Substitutions in a minibinder against a DUF302 protein

The binder covers one face of a helix near the C-terminus of its target, a DUF302 domain-containing protein from Paracoccaceae. This surface is made of small and hydrophobic residues, with lysines at either end. All structures and changes in binding described here are predictions, and none has been measured.

Target sequence: MFKFALAAAISLAATLANAEIIKVASPYSVAESLDRLTGVVEGAGAKVFARVEHAKGAKMINEELDPMALLIFGKPEVGTPAMQMNPLAGLVLPARVLAYQDADGKVWLAYENPADMLAPYDIPADAPIVMKLTKVLGALTGKAVAE

Starting binder, 76 residues: EEEEEEDEDELLMAELMEQLYIEFAPFPDDEDFKRLSRLFDELIVNGNFTKEAKDEFLDLAVKLAFSDEDEEEEEQ

Structure prediction before any mutation:
Amino acid sequence: MFKFALAAAISLAATLANAEIIKVASPYSVAESLDRLTGVVEGAGAKVFARVEHAKGAKMINEELDPMALLIFGKPEVGTPAMQMNPLAGLVLPARVLAYQDADGKVWLAYENPADMLAPYDIPADAPIVMKLTKVLGALTGKAVAE
Amino acid sequence: EEEEEEDEDELLMAELMEQLYIEFAPFPDDEDFKRLSRLFDELIVNGNFTKEAKDEFLDLAVKLAFSDEDEEEEEQ
Repeated sequence: MFKFALAAAISLAATLANAEIIKVASPYSVAESLDRLTGVVEGAGAKVFARVEHAKGAKMINEELDPMALLIFGKPEVGTPAMQMNPLAGLVLPARVLAYQDADGKVWLAYENPADMLAPYDIPADAPIVMKLTKVLGALTGKAVAE
Repeated sequence: EEEEEEDEDELLMAELMEQLYIEFAPFPDDEDFKRLSRLFDELIVNGNFTKEAKDEFLDLAVKLAFSDEDEEEEEQ
């Protein structure tokens, strides 16, 4: 019974987030959200390859962006199967999560829906790697923003 | 926002549970999944929202997400 209600709520939330981008609200600042995500990623045995500070980059050219940074991270067990299916999937792997503050001051962790991200490389939405990446990104971002 | 009508932590945990349930429902004897399911029931069904249970649920969700779901150990 409660499972059906949660499934309906999840379906509605997925519909709201189903514009190619999955967004997870964060109660933390952009910087803290990525610090937390870094810790969660590393605690799970994955590696952070880069943290791209977009807003700091804008400041270097005397332009303004609200807080915004991208975390690039991965684990070979997660990404390799997609690249074995199509080497061009390497253009969109390893995983990327953007932390940003919107115009209303809300902070989000955002990432591409893996099914949509990998579809251009002829990787079907029901492929095990698509399902794996979806659950991994959901769990990592979910833990990072949990209070 | 911190207390939305949907309760963002509950929504996050429900989404995680659904994703993992799809994968692990054929394997009901998986110890970590059984524990995850019990924590979900405690947190959501019974309304026992404690930080300790939430943290444990999220830790297990991450662990299960990275495991080789159906192939981590031959199901025997």

At the start, the binder's third helix does most of the work. Its Leu58, Val62 and Ala65 lie along the target helix between Lys135 and Lys143, and its Phe66 reaches the target's Ala44, Lys75, Val78, Val136 and Leu140. Binder Asp59 and Asp68 form salt bridges with target Lys143 and Lys132, while binder Leu12, Leu16 and Glu23 add packing alongside. Each mutant is made from the best design so far, called the parent, and compared with it. Substitutions always refer to the binder.

With A65P in place, the binder is predicted to underperform the parent. Ala65 rests against the target's Lys135 and Val136, whereas the proline mutant cannot be placed reliably on the target. Proline lacks a backbone amide hydrogen and probably distorts the third helix just before Phe66. Alanine stays.

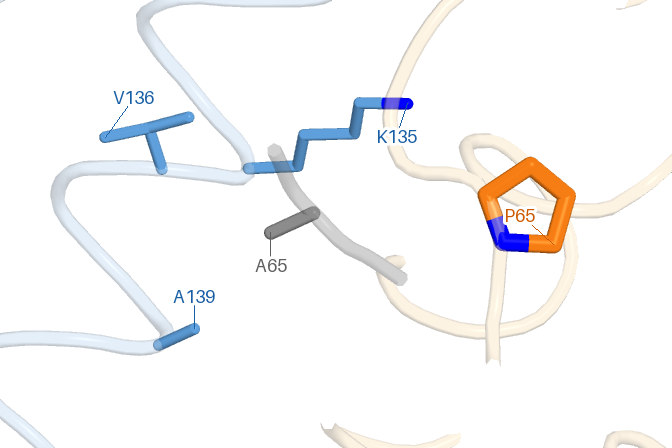
A65P laid onto the parent's pose near target Lys135, Val136 and Ala139, with the old side chain gray, the new one orange and target residues blue, as in all close-ups. Throughout, dashed lines are the polar contacts of just the one model drawn; the text counts only contacts that most of the models share.

For the E5G/F24L mutant, predicted affinity rises, and it becomes the parent. Neither position 5, in the N-terminal loop, nor position 24, in the first helix, holds a steady contact before or after. The pose shifts, however: binder Val62 gains the target's Leu140, while binder Leu12 and Leu16 leave Gly142 and Gly138, respectively. A better seating of the third helix may be responsible, but neither substitution can be credited alone.

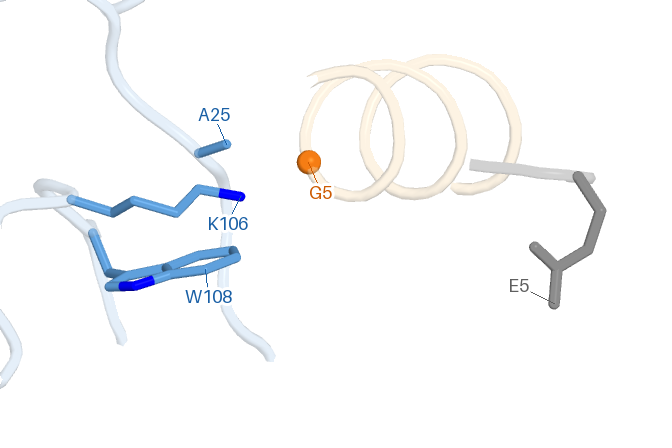
E5G near target Ala25, Lys106 and Trp108, with the old binder laid onto the new pose.

In silico, D9H should not alter affinity. Asp9, in the binder's short strand, has no stable partner. Histidine packs against the target's Pro27, Val145 and Glu147 and hydrogen-bonds to the Val145 backbone. These added contacts bring no net advantage, and the parent is kept.

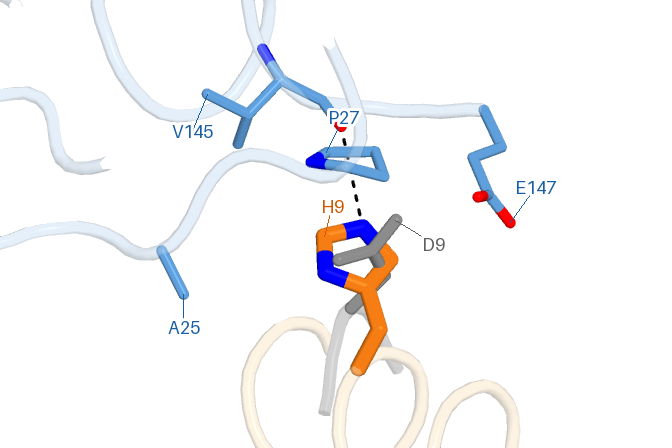
D9H near target Ala25, Pro27, Val145 and Glu147, with the old binder laid onto the new pose.

Against the parent, the L12N mutant ranks higher for predicted binding and is carried forward. Neither leucine nor asparagine at this loop position makes a lasting contact, but the pose shifts again. Binder Asp7 now forms a backbone hydrogen bond with target Ile21, and binder Glu8 packs against target Lys23 and forms a salt bridge with it. Asparagine suits turns and exposed sites, so it may help the preceding segment lie along the target's N-terminal strand.

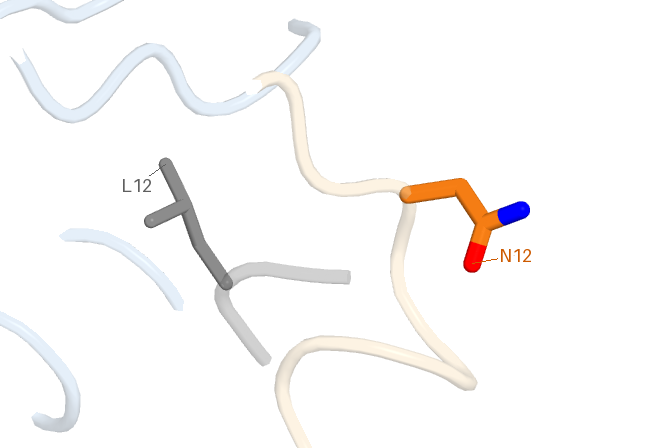
L12N, with the old binder laid onto the new pose and no target residue near enough to draw.

Modelling suggests that E1D does not change binding. The first residue stays free of the target with either acid, so shortening it has little to act on. The parent stands.

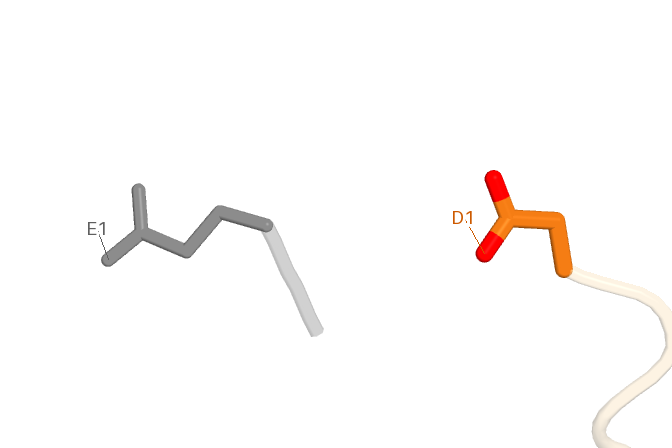
E1D, with the old binder laid onto the new pose and no target residue within drawing range.

With D68K in place, the binder is expected to match the parent. Asp68, just beyond the third helix, loses its salt bridge to target Lys132, which the new lysine only grazes. Meanwhile, binder Ala65 gains a backbone hydrogen bond to Lys132. Either the salt bridge is worth little or the new bond offsets its loss. Aspartate is retained.

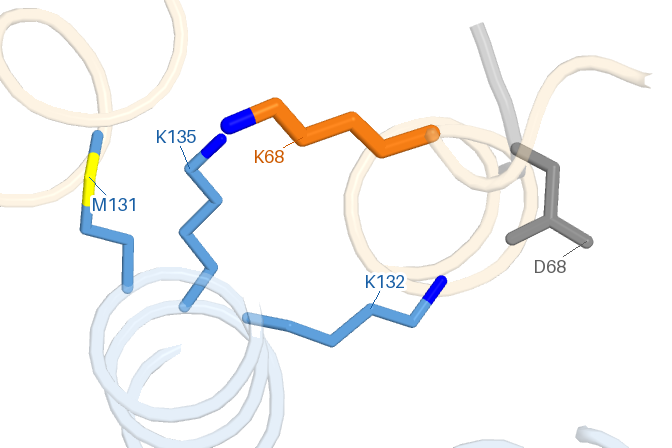
D68K beside target Met131, Lys132 and Lys135.

For D9H, now made in the parent carrying Asn12, predicted affinity rises. In this pose, Asp9 pairs through its backbone with the target's Ile21 and Lys23, which puts its negative charge close to target Glu20. Histidine keeps the backbone bonds and packs against Glu20 and Ile22, probably replacing repulsion with useful contact. The same substitution was neutral earlier, when the strand faced different neighbours. This mutant becomes the parent.

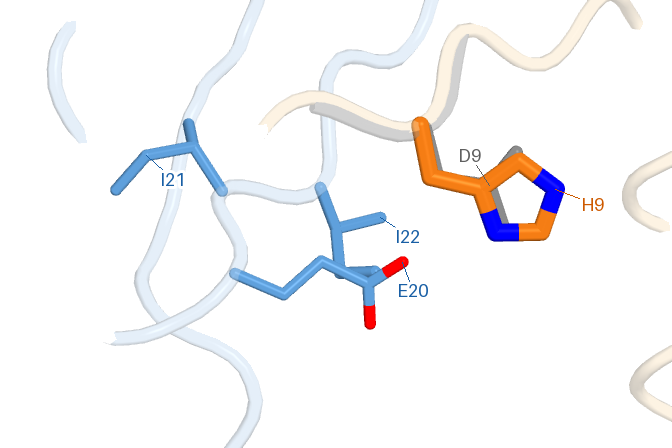
D9H beside target Glu20, Ile21 and Ile22.

In silico, L11R should lower affinity sharply. Leu11, in the binder's strand, makes backbone hydrogen bonds with target Lys23 and Ala25, and arginine holds neither. Binder Asp7 and Glu8 also lose Ile21 and Lys23, with Glu8 turning to target Lys106 and His9 to target Pro27. The strand seems to slip out of its pairing, suggesting that a side chain can matter even where the contacts run through the backbone. Leucine stays.

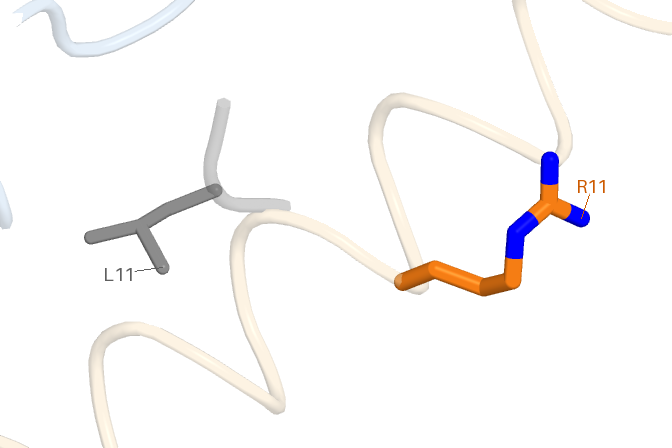
L11R, with the old binder laid onto the new pose and no target residue close enough to show.

Compared with the parent, the L16I/F27D mutant ranks lower for predicted binding and is dropped. In the first helix, Ile16 touches target Val24 and Gly142 just as leucine does, and loop position 27 stays off the target. The losses lie elsewhere: binder His9 leaves Ile22, Met13 leaves Gly142, and Glu23 leaves Lys135. The first helix may sit slightly differently, though this pair alone cannot show which substitution is responsible.

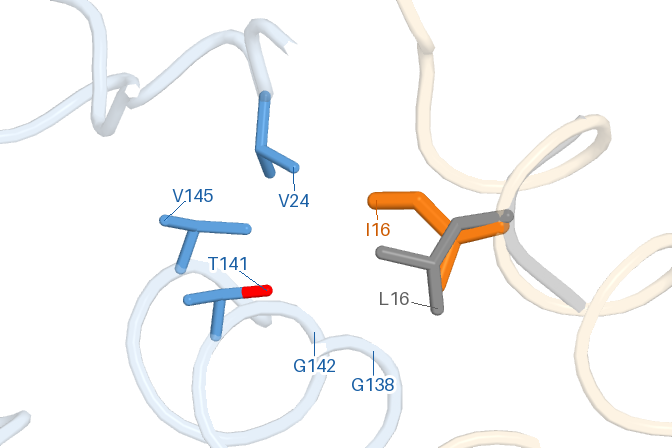
L16I among target Val24, Gly138, Thr141, Gly142 and Val145.

The model estimates that E10R/E23V greatly diminishes binding. Binder Glu10 packs against target Lys23 and Trp108 and forms a salt bridge with the lysine, while arginine keeps only Trp108. Binder Val23 still touches target Lys135, as glutamate does. Elsewhere, binder His9 loses Glu20 and Phe66 loses Val78. Reversing the charge beside the target's Lys23 is a plausible cause, but valine, a poorer helix former, may contribute. Neither is kept.

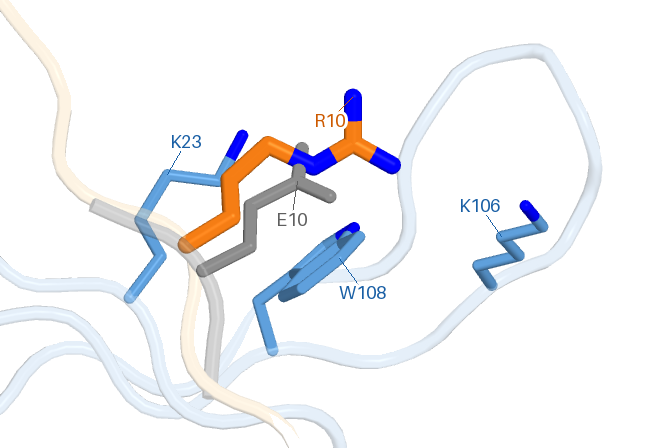
E10R beside target Lys23, Lys106 and Trp108.

With E23Q/E31K in place, the binder is predicted to match the parent, which is retained. Binder Gln23 preserves the packing against target Lys135, and position 31, in the second helix, makes no steady contact with either charge. Position 23 therefore does not seem to need a negative charge.

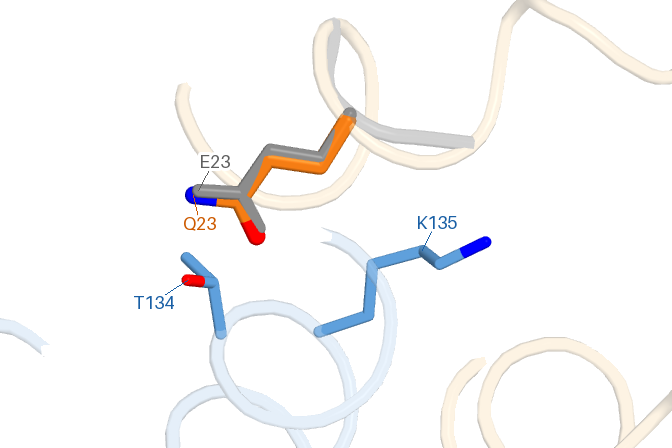
E23Q beside target Thr134 and Lys135.

For the H9N/F66L mutant, predicted affinity falls. Asn9 still packs against target Glu20 and Ile22 but loses the backbone bond to Ile21, and binder Asp7 and Glu8 let go of the target strand too. Leu66 keeps target Ala44, Val136 and the backbone bond to Lys132, but no longer reaches Lys75, Val78 or Leu140. Leucine appears too small for the site that the aromatic ring fills. With both ends of the interface changed, the cost cannot be apportioned, and the parent stays.

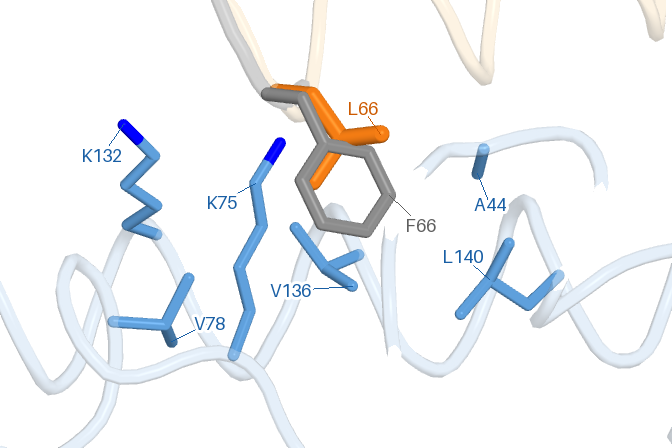
F66L among target Ala44, Lys75, Val78, Lys132, Val136 and Leu140.

In silico, F27D alone should leave affinity about the same, and it is not adopted. Neither side chain engages the target, although binder Glu23 loses Lys135 and Phe66 loses Val78. This points to L16I, alone or in combination, as the source of the earlier L16I/F27D decline.

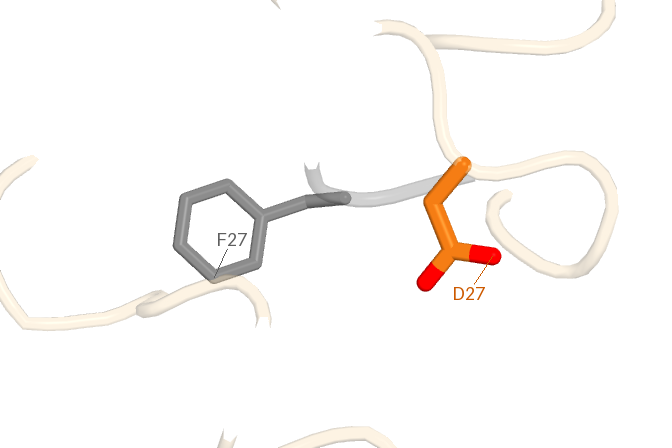
F27D, with no target residue near enough to draw.

Benchmarked against the parent, the L20M mutant ranks far lower for predicted binding. Leu20, in the first helix, covers target Gly138 and Ala139, while methionine touches only Ala139. Binder Leu16 picks up Gly138, but Glu23 loses Lys135 and Leu58 loses Gly142. Branched leucine may fit this flat patch better than flexible methionine, though the contacts hardly explain so large a drop. Leucine stays.

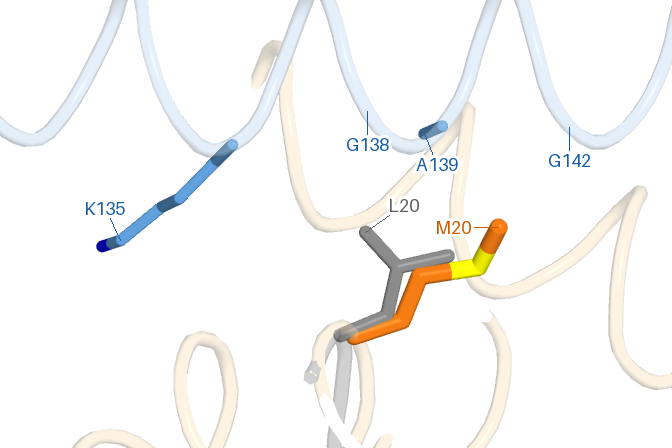
L20M beside target Lys135, Gly138, Ala139 and Gly142.

Modelling indicates that L20K/V62F strongly diminishes binding. In the parent, Leu20 and Val62 both touch target Ala139, with Val62 also meeting Leu140 and Lys143. The mutant yields no trustworthy pose and is discarded. A charge on a nonpolar patch or a ring in a tight space could each account for this.

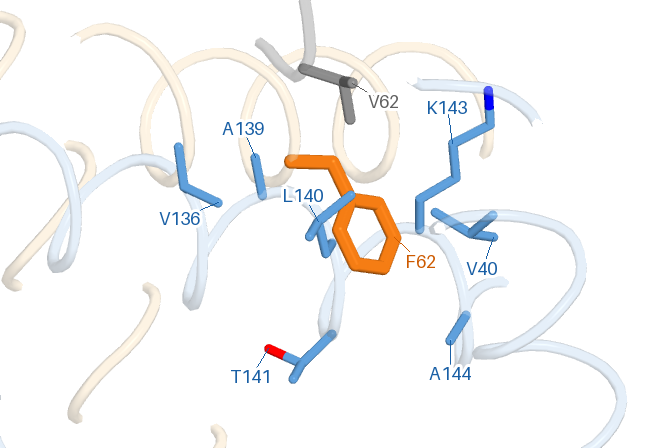
V62F laid onto the parent's pose among target Val40, Val136, Ala139, Leu140, Thr141, Lys143 and Ala144.

With V62Y in place, the binder is predicted to underperform the parent by a wide margin. Valine fits against target Ala139, Leu140 and Lys143, but with tyrosine the complex has no well-defined arrangement. An aromatic ring here probably holds the helices apart, which could also apply to V62F. Valine stays.

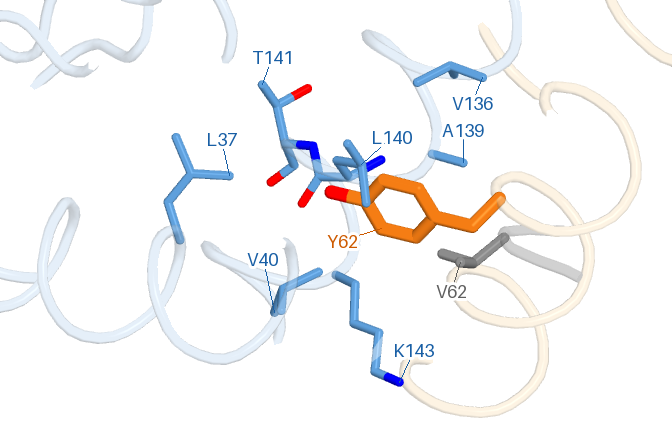
V62Y laid onto the parent's pose among target Leu37, Val40, Val136, Ala139, Leu140, Thr141 and Lys143.

For the A65D mutant, predicted affinity falls steeply. Alanine's packing against target Lys135 and Val136 gives way to an uncertain pose. Despite the nearby lysines, aspartate would probably be pressed against nonpolar atoms, and like proline it is a weaker helix former than alanine. The parent is kept.

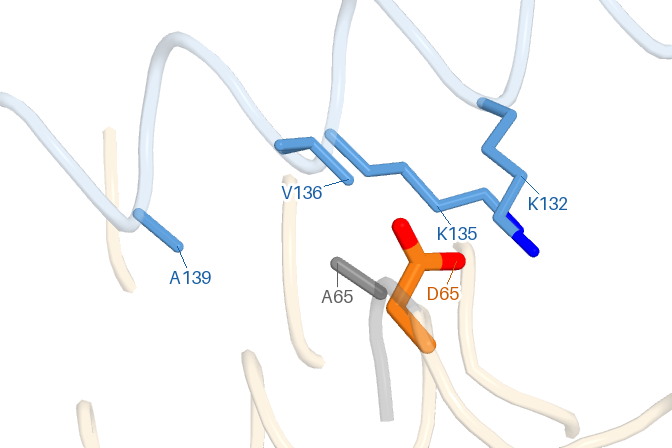
A65D beside target Lys132, Lys135, Val136 and Ala139.

In silico, L16V should not alter affinity. Valine keeps target Val24 but gives up Gly142, and binder Glu23 loses Lys135. Since valine is tolerated, branching near the backbone cannot by itself explain the result with isoleucine, which remains unclear. The parent stands.

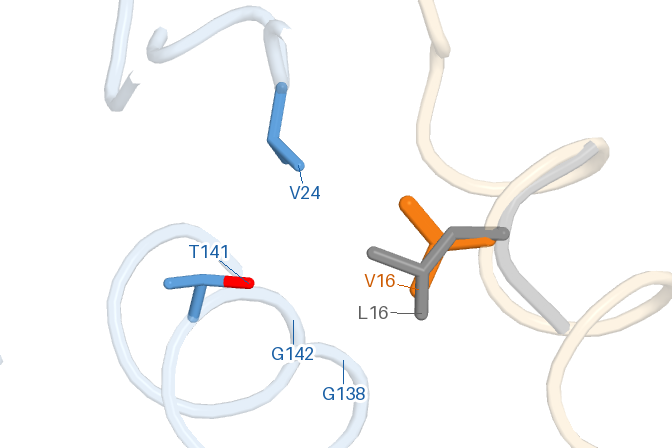
L16V among target Val24, Gly138, Thr141 and Gly142.

The best design carries E5G/D9H/L12N/F24L. It is predicted to bind far better than the starting binder, and its modelled interface is well defined.

Final binder: EEEEGEDEHELNMAELMEQLYIELAPFPDDEDFKRLSRLFDELIVNGNFTKEAKDEFLDLAVKLAFSDEDEEEEEQ

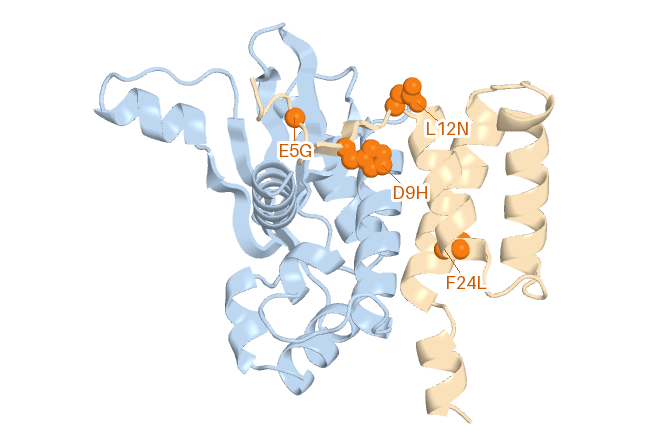
The final complex, with the target pale blue, the binder pale orange and side chains that differ from the start as orange spheres.

The predictions favor a binder that grips both the target's C-terminal helix and its N-terminal strand. Against the helix, they favor leucine at binder position 20, compact valine at 62 and alanine at 65, with Phe66 filling the site by target Val78 and Leu140, although that residue was never changed alone. Along target Ile21 to Ala25, they favor backbone pairing from binder residues 7 to 11, with histidine at 9, leucine at 11, asparagine following at 12, and probably acids at 8 and 10 for the target's Lys23. Binder positions 1, 27, 31 and 68 look tolerant, as do glutamine at 23 and valine at 16. The predictions argue against aromatic bulk at 62, proline or aspartate at 65, methionine at 20, arginine at 11, and an acid facing the target's Glu20.